# Reading a minibinder interface, one substitution at a time

The surface this binder covers is made of short strands, the loops beside them and a stretch of helix near the target's C-terminus. It offers hydrophobic side chains, histidines and exposed backbone groups. The target is a bacterial 2'-deoxynucleoside 5'-phosphate N-hydrolase 1, and its partner is a 68-residue minibinder.

Target sequence: MKTRWFVSHSSHSEDTTPIFFHALQKFDEENKRLEIVWPPHEPIELAARKIELEHCQLVIAEVSMASTGSGIDLGLAYAAKIPVIAFHQGTGVISPIVPSIATSIHVYLTEEHILKVLATLA

Starting binder: MPFLKASPEAERELERLAEEAEEHARQGNEEAVRRIIREIVDEFGPEGFLSVYGYVQRLYTALEEISQ

Folding the sequences together gives this model.
Amino acid sequence: MKTRWFVSHSSHSEDTTPIFFHALQKFDEENKRLEIVWPPHEPIELAARKIELEHCQLVIAEVSMASTGSGIDLGLAYAAKIPVIAFHQGTGVISPIVPSIATSIHVYLTEEHILKVLATLA
Amino acid sequence: MPFLKASPEAERELERLAEEAEEHARQGNEEAVRRIIREIVDEFGPEGFLSVYGYVQRLYTALEEISQ
Repeated sequence: MKTRWFVSHSSHSEDTTPIFFHALQKFDEENKRLEIVWPPHEPIELAARKIELEHCQLVIAEVSMASTGSGIDLGLAYAAKIPVIAFHQGTGVISPIVPSIATSIHVYLTEEHILKVLATLA
Repeated sequence: MPFLKASPEAERELERLAEEAEEHARQGNEEAVRRIIREIVDEFGPEGFLSVYGYVQRLYTALEEISQ
């Protein structure tokens, strides 16, 4: 059975934080025992999303921008007692829900910063 | 609310670096401020200390003031 990581992000993260996605895609390609779960951006079907997240061992959250969808993911992880590892690009306001739920919050400037943290989690 | 806390030693080092960068910002030295942000993230970012976010935000604010 593969280890499954659920990825939570805002709807605009692919445009504003592209190195986060590139780092995760690279890490996924290099780690065959890992399956990265990319939930559909929209629409959110809460029951299905909850079930998918509950089958994961970890939530990787890009938190540079607050959004309702990503906030729901954090709440679901909290309720299911699934650890949340958050990544923030260092600019912009961090949502207060993040420090209340996340196991750790990592500021990154480069893909290498992200890959280094991911390697400690695998 | 639980937060990851840096050791007192790490907090002192972060504050020292931030103060150094702010002095560079008062002198208009954007390059030095950006170098120190990189040093903070390189050294402390992988540890996941919440305070790192605060120090980095403080220094990005200082950079915006240079640009004004």

All structures here are predictions, and effects on binding are judged from those models rather than measured. Each trial makes one substitution in the reference, the best design so far, and is compared with it.

## Trial 1: D42Y

Problem: Is D42Y tolerated without loss of affinity?

Solution: No, a great deal of affinity is predicted to be lost. Asp42, in the binder's second helix, hydrogen-bonds to the target's His113. With tyrosine there, no reliable pose emerges. A short carboxylate suits a histidine partner, and a bulky ring probably cannot reproduce that geometry.

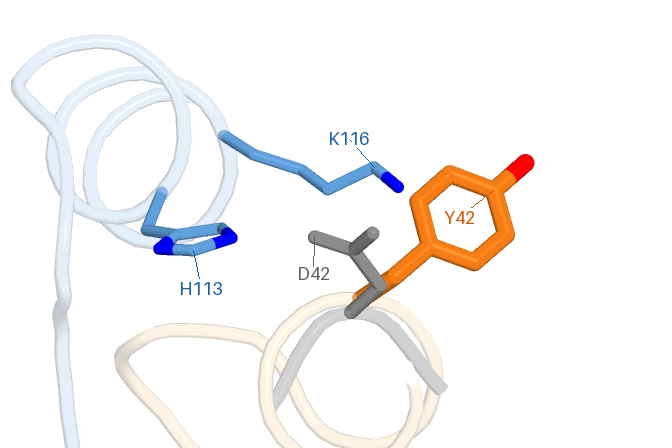
D42Y laid onto the reference pose near target His113 and Lys116, with the old side chain gray, the new one orange and target residues blue. In every panel, a dashed line is a polar contact in that particular model; a bond that most other predictions lack is treated as absent in the text.

## Trial 2: Y53D

Problem: Would the Y53D variant outcompete the reference for the target?

Solution: No, it is expected to lose by a wide margin. Tyr53, in the binder's third helix, rests against target His88 and Ile94 and hydrogen-bonds to the backbone of Gly92 and Ile94. The aspartate variant cannot be placed on the target with confidence. Presumably it gives up both the ring's packing and the hydroxyl's reach, while bringing charge to a partly hydrophobic site.

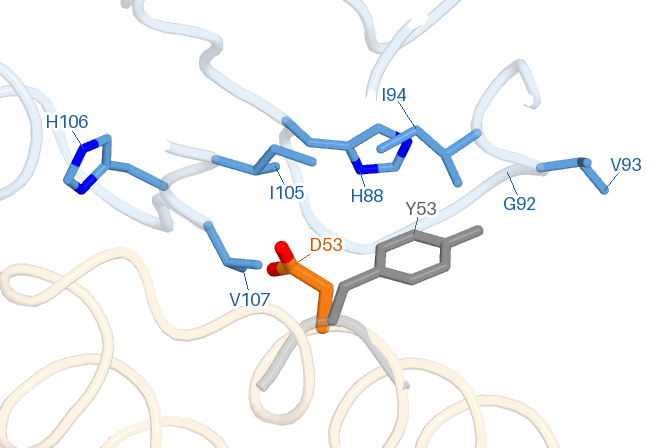
Y53D laid onto the reference pose, among target residues including His88, Gly92 and Ile94.

## Trial 3: D42L

Problem: Is the D42L variant a gain or a loss for binding, in your view?

Solution: Seemingly a heavy loss, going by the prediction. Leucine cannot keep the hydrogen bond to target His113 and leans on Leu109 instead. The pose shifts: binder Val41 leaves His113, Gly45 loses its backbone hydrogen bond to His106, and Pro46 moves from Lys116 to His113. Binder Tyr53 picks up Pro99 and Ile105, without rescuing the result. Together with D42Y, this suggests that the aspartate's polar link helps hold the helix in register.

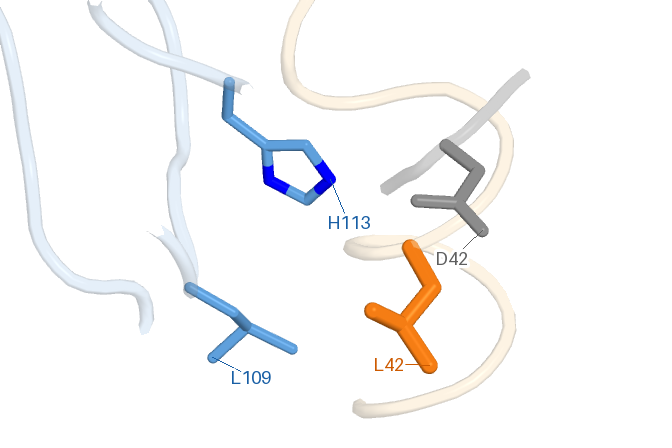
D42L beside target Leu109 and His113.

## Trial 4: G48Q

Problem: If we swap in G48Q, does the binder hold onto the target any differently?

Solution: Yes, its modelled hold is far weaker. Gly48, in the loop between the binder's second and third helices, grazes the target strand at Ser104, Ile105 and His106. Glutamine finds no lasting partner. Binder Ile37 and Phe49 gain packing, but Leu4 leaves target Ser104, Arg38 leaves Leu109, and the Gly45 bond to His106 disappears. Having no side chain may be what lets this loop approach the strand.

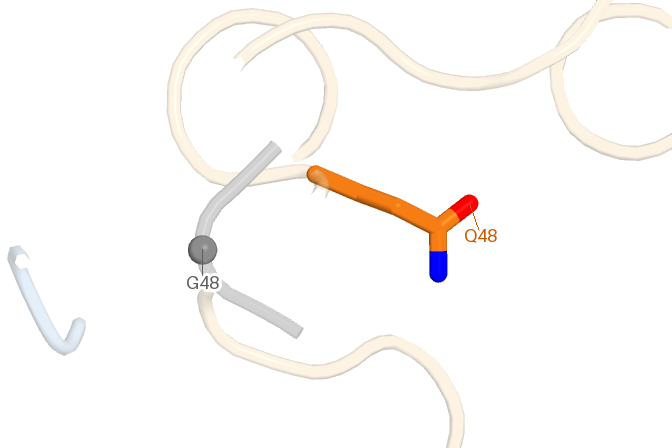
G48Q with the old binder laid onto the new pose, and no target residue close enough to draw.

## Trial 5: F49L

Problem: How would you characterise the impact of F49L on the bound state?

Solution: The predicted bound state is severely destabilised. Phe49, in the same binder loop, only brushes target Ile105, yet the leucine variant has no dependable pose. So faint a contact does not explain so large an effect.

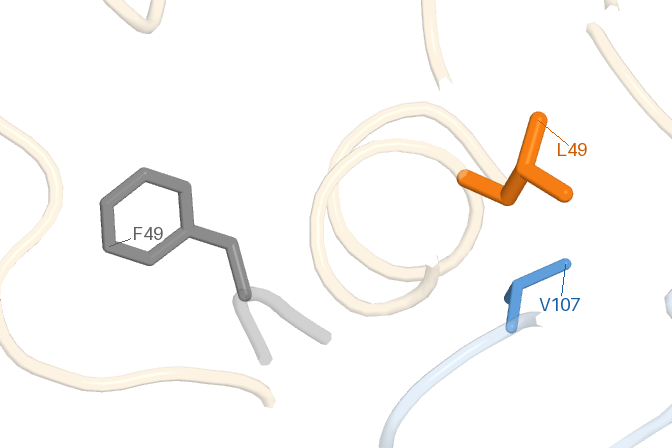
F49L laid onto the reference pose near target Val107.

## Trial 6: G45A

Problem: Would G45A leave the binder binding any differently from the reference?

Solution: Yes, it is predicted to bind more strongly. Position 45, at the end of the binder's second helix, makes a backbone hydrogen bond to target His106 as either glycine or alanine. Binder Arg38 gains packing on His113, while Leu4 loses Ser104. Alanine favours helices more than glycine does, so it may steady an existing bond at little cost in bulk. G45A is carried forward into the reference.

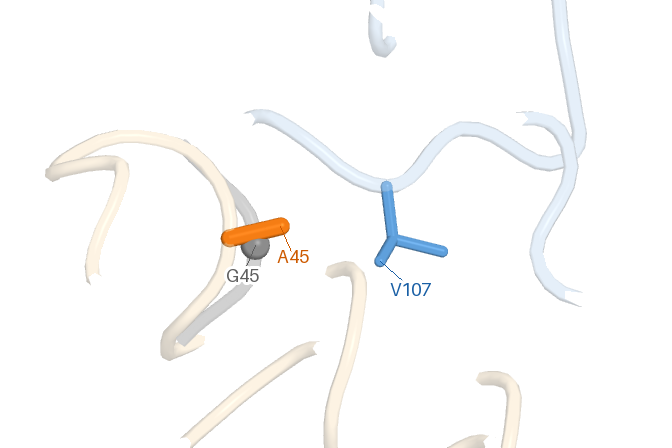
G45A beside target Val107.

## Trial 7: Y60F

Problem: Can the binder take Y60F without losing affinity?

Solution: No, computed affinity falls. Tyr60, in the binder's third helix, lies against the target loop at Gly90 and Thr91. Phenylalanine keeps that packing and adds Leu109, but a backbone hydrogen bond from binder Pro46 to target His106 is lost. The missing hydroxyl has no identified partner, so the cause is uncertain; the more hydrophobic ring may seat the binder a little differently.

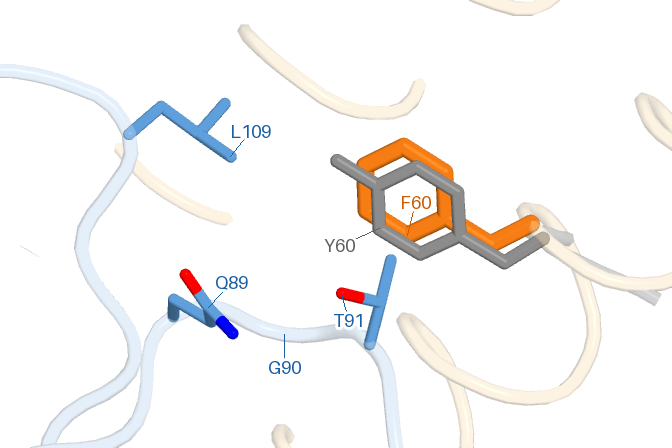
Y60F with target Gln89, Gly90, Thr91 and Leu109.

## Trial 8: F3W

Problem: In a contest for the target, would the F3W variant beat the reference?

Solution: Plausibly not; the models look evenly matched. Phe3, in the binder's N-terminal loop, only skims target Thr103 in this reference. Tryptophan spreads over Pro99, Thr103, Ser104 and Ile105 and hydrogen-bonds to the backbone of Ala102. These contacts bring no clear benefit, perhaps because pinning down a flexible terminus has its own cost. Phe3 stays.

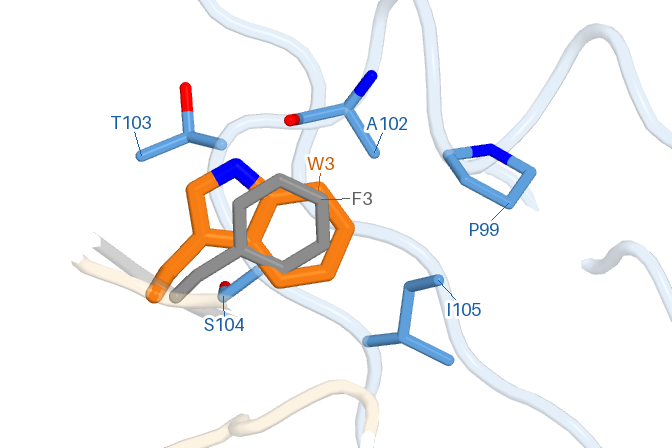
F3W with target Pro99, Ala102, Thr103, Ser104 and Ile105.

## Trial 9: F3Y

Problem: Would you call F3Y a gain or a loss for binding?

Solution: Seemingly neither; the prediction is a wash. Tyrosine settles more fully against target Thr103 than phenylalanine does, while binder Arg38 loses its packing on His113. All the aromatic rings tried at position 3 fare alike, suggesting a permissive edge of the interface. The reference is unchanged.

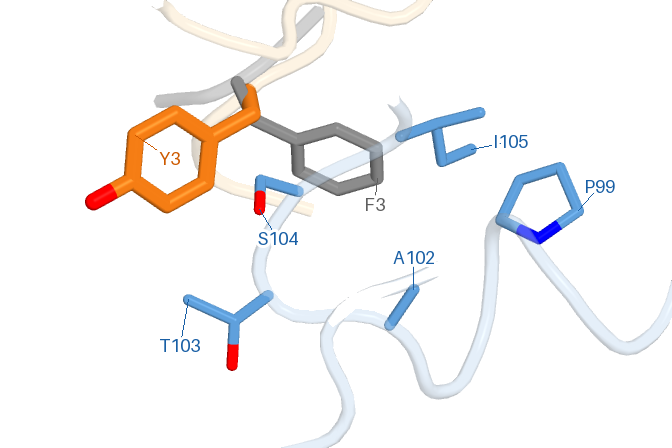
F3Y beside target Thr103 and its neighbours Pro99, Ala102, Ser104 and Ile105.

## Trial 10: Y53S

Problem: With Y53S swapped in, does the binder's grip change?

Solution: Yes, its predicted grip weakens. Binder Tyr53 here packs against target His88, Ile94 and Val107 and bonds to the backbone of Gly92 and Ile94. Serine makes only glancing contact and loses those bonds. Binder Gln57 gains packing on His88 but gives up its bond to Gly90. A hydroxyl alone seems insufficient: as Y53D also suggests, the site needs a ring that fills the space and carries the polar group to the backbone.

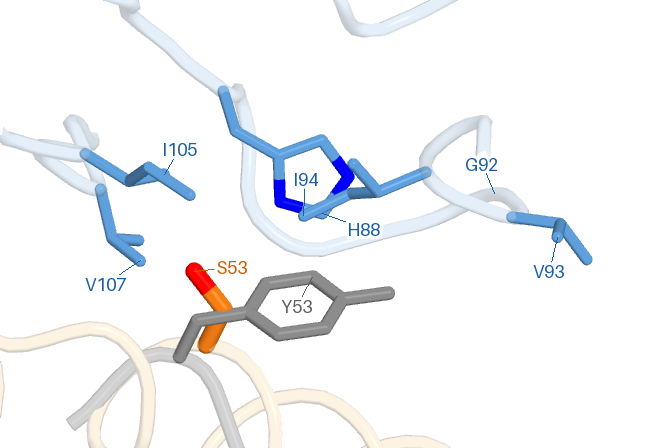
Y53S among target residues including His88, Gly92, Ile94 and Val107.

## Trial 11: R38E

Problem: What does R38E do to the bound state?

Solution: In the model, the bound state is destabilised. Arg38, in the binder's second helix, lies against target Leu109 and His113. Glutamate keeps only Leu109. Its shorter reach may account for the loss, although the reversed charge cannot be separated from the change in length.

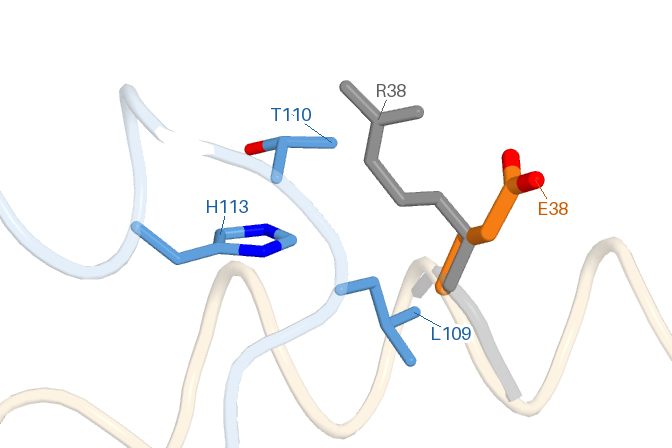
R38E near target Leu109, Thr110 and His113.

## Trial 12: F49V

Problem: Would the F49V variant bind any differently from the reference?

Solution: No, essentially no differently, as predicted. Valine touches target Ile105 as lightly as phenylalanine does, and binder Pro2 gains packing on Pro99 and Ile105. The ring is apparently dispensable here, so its removal alone is a poor explanation for F49L. That trial preceded G45A, however, and the contacts do not tell us whether background or side-chain shape makes the difference. Phe49 stays.

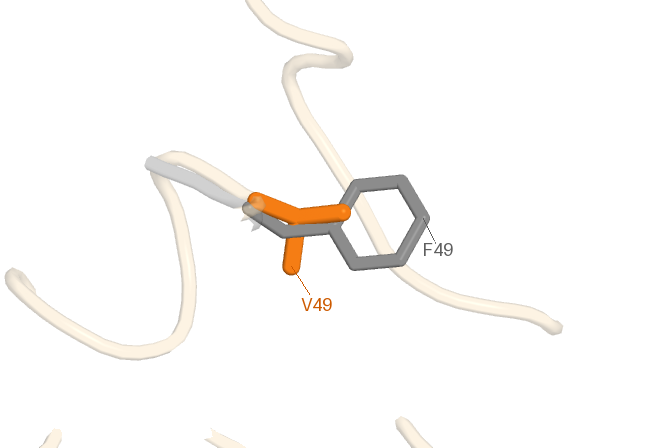
F49V, with no target residue near enough to be shown.

## Trial 13: Q57N

Problem: Is Q57N tolerated with affinity intact?

Solution: Yes, and predicted affinity even improves. Gln57, in the binder's third helix, hydrogen-bonds to the backbone of target Gly90 and Gly92, and asparagine does the same. Binder Ile37 gains packing on Leu109, while Val56 loses Gly90. With one methylene fewer, the amide may make the same bonds while giving up less freedom of movement. Q57N joins G45A in the reference.

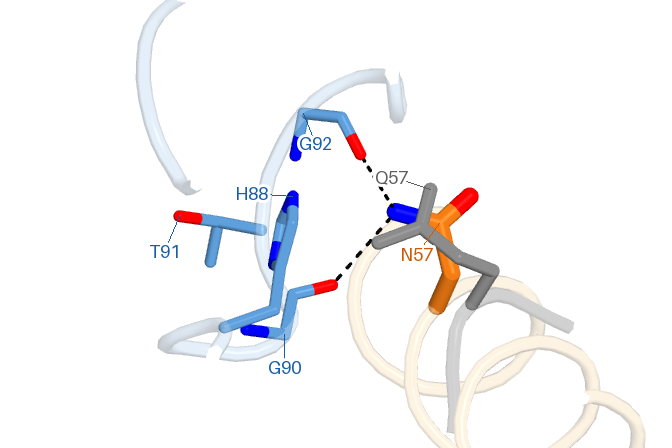
Q57N with target His88, Gly90, Thr91 and Gly92.

## Trial 14: L50Y

Problem: Would the L50Y variant win the target away from the reference?

Solution: No, it is expected to lose badly. Leu50, at the start of the binder's third helix, nestles against target Pro99 and Ile105. Tyrosine keeps just a faint touch on Pro99, and binder Tyr53 loses Val107. The long, flat ring probably fits this hydrophobic spot poorly and disturbs the packing a helical turn away.

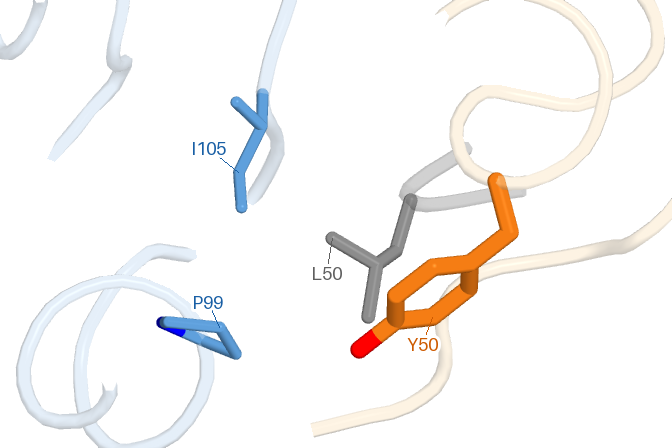
L50Y beside target Pro99 and Ile105.

## Trial 15: E43A

Problem: In your view, does binding gain or lose from E43A?

Solution: Seemingly neither, as the predictions are about level. Position 43, in the binder's second helix, has no persistent contact with the target as glutamate or as alanine. Unlike its neighbour Asp42, this acid appears to contribute little to the interface. Glu43 stays.

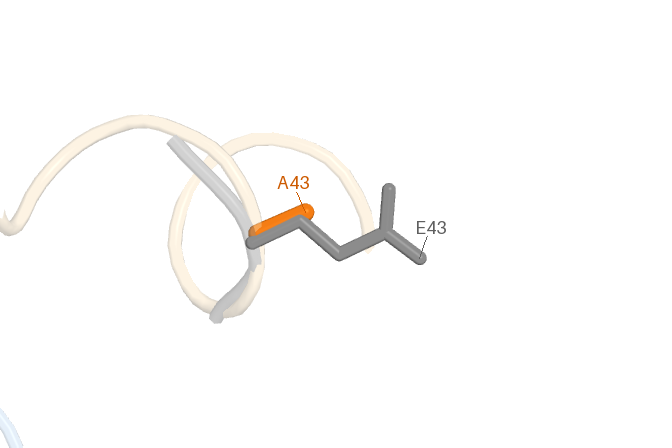
E43A, with no target residue within drawing distance.

## Trial 16: R38E

Problem: If we swap R38E into the reference that now carries Q57N, does the binder hold on any differently?

Solution: Not really; the modelled hold is much as before. Binder Arg38 now packs only against target Leu109, and glutamate does likewise. In trial 11 there was also a His113 contact to lose, which may explain the differing outcomes. The cost of a substitution can depend on the rest of the design. Arg38 stays.

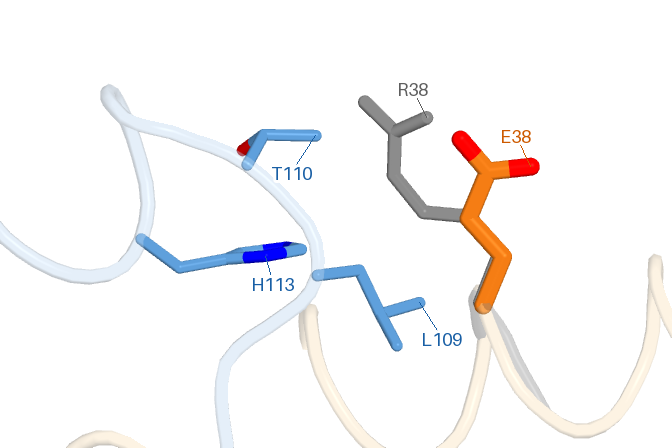
R38E in the Q57N background, near target Leu109, Thr110 and His113.

## The final design

The best design carries G45A and Q57N. Its interface is confidently modelled, and it is predicted to bind far better than the starting binder.

Final binder: MPFLKASPEAERELERLAEEAEEHARQGNEEAVRRIIREIVDEFAPEGFLSVYGYVNRLYTALEEISQ

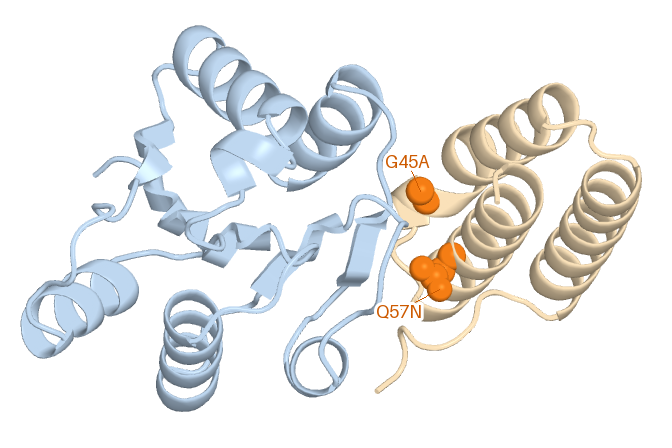
The whole final complex, with the target pale blue, the binder pale orange and the side chains that differ from the start as orange spheres.

## What this target wants from a binder

The predictions favour polar anchors supported by closely fitted packing. Binder Asp42 supplies a short hydrogen-bonding partner for target His113. Tyr53 combines a ring against His88, Gly90, Ile94 and Val107 with bonds to the backbone of Gly92 and Ile94. At binder position 57, the short amide of asparagine is preferred for the backbone of Gly90 and Gly92, and tyrosine is preferred to phenylalanine at 60.

Along the target strand, the models favour small residues: binder Ala45 bonds to His106, and Gly48 pairs backbone to backbone with Ile105. Leu50 suits the target's Pro99 and Ile105, while binder Ile37, Val41 and Val56 cover the hydrophobic patch at Val107 and Leu109, though these last three go untested.

Binder position 3 accepts different aromatics and 43 accepts alanine, whereas 38 and 49 give mixed results and call for caution. The predictions argue against replacing Asp42 with a hydrophobic or aromatic residue, shrinking Tyr53, or adding bulk at 48 or 50. Extra contacts alone do not earn better predicted binding: both retained substitutions are small adjustments that keep existing hydrogen bonds.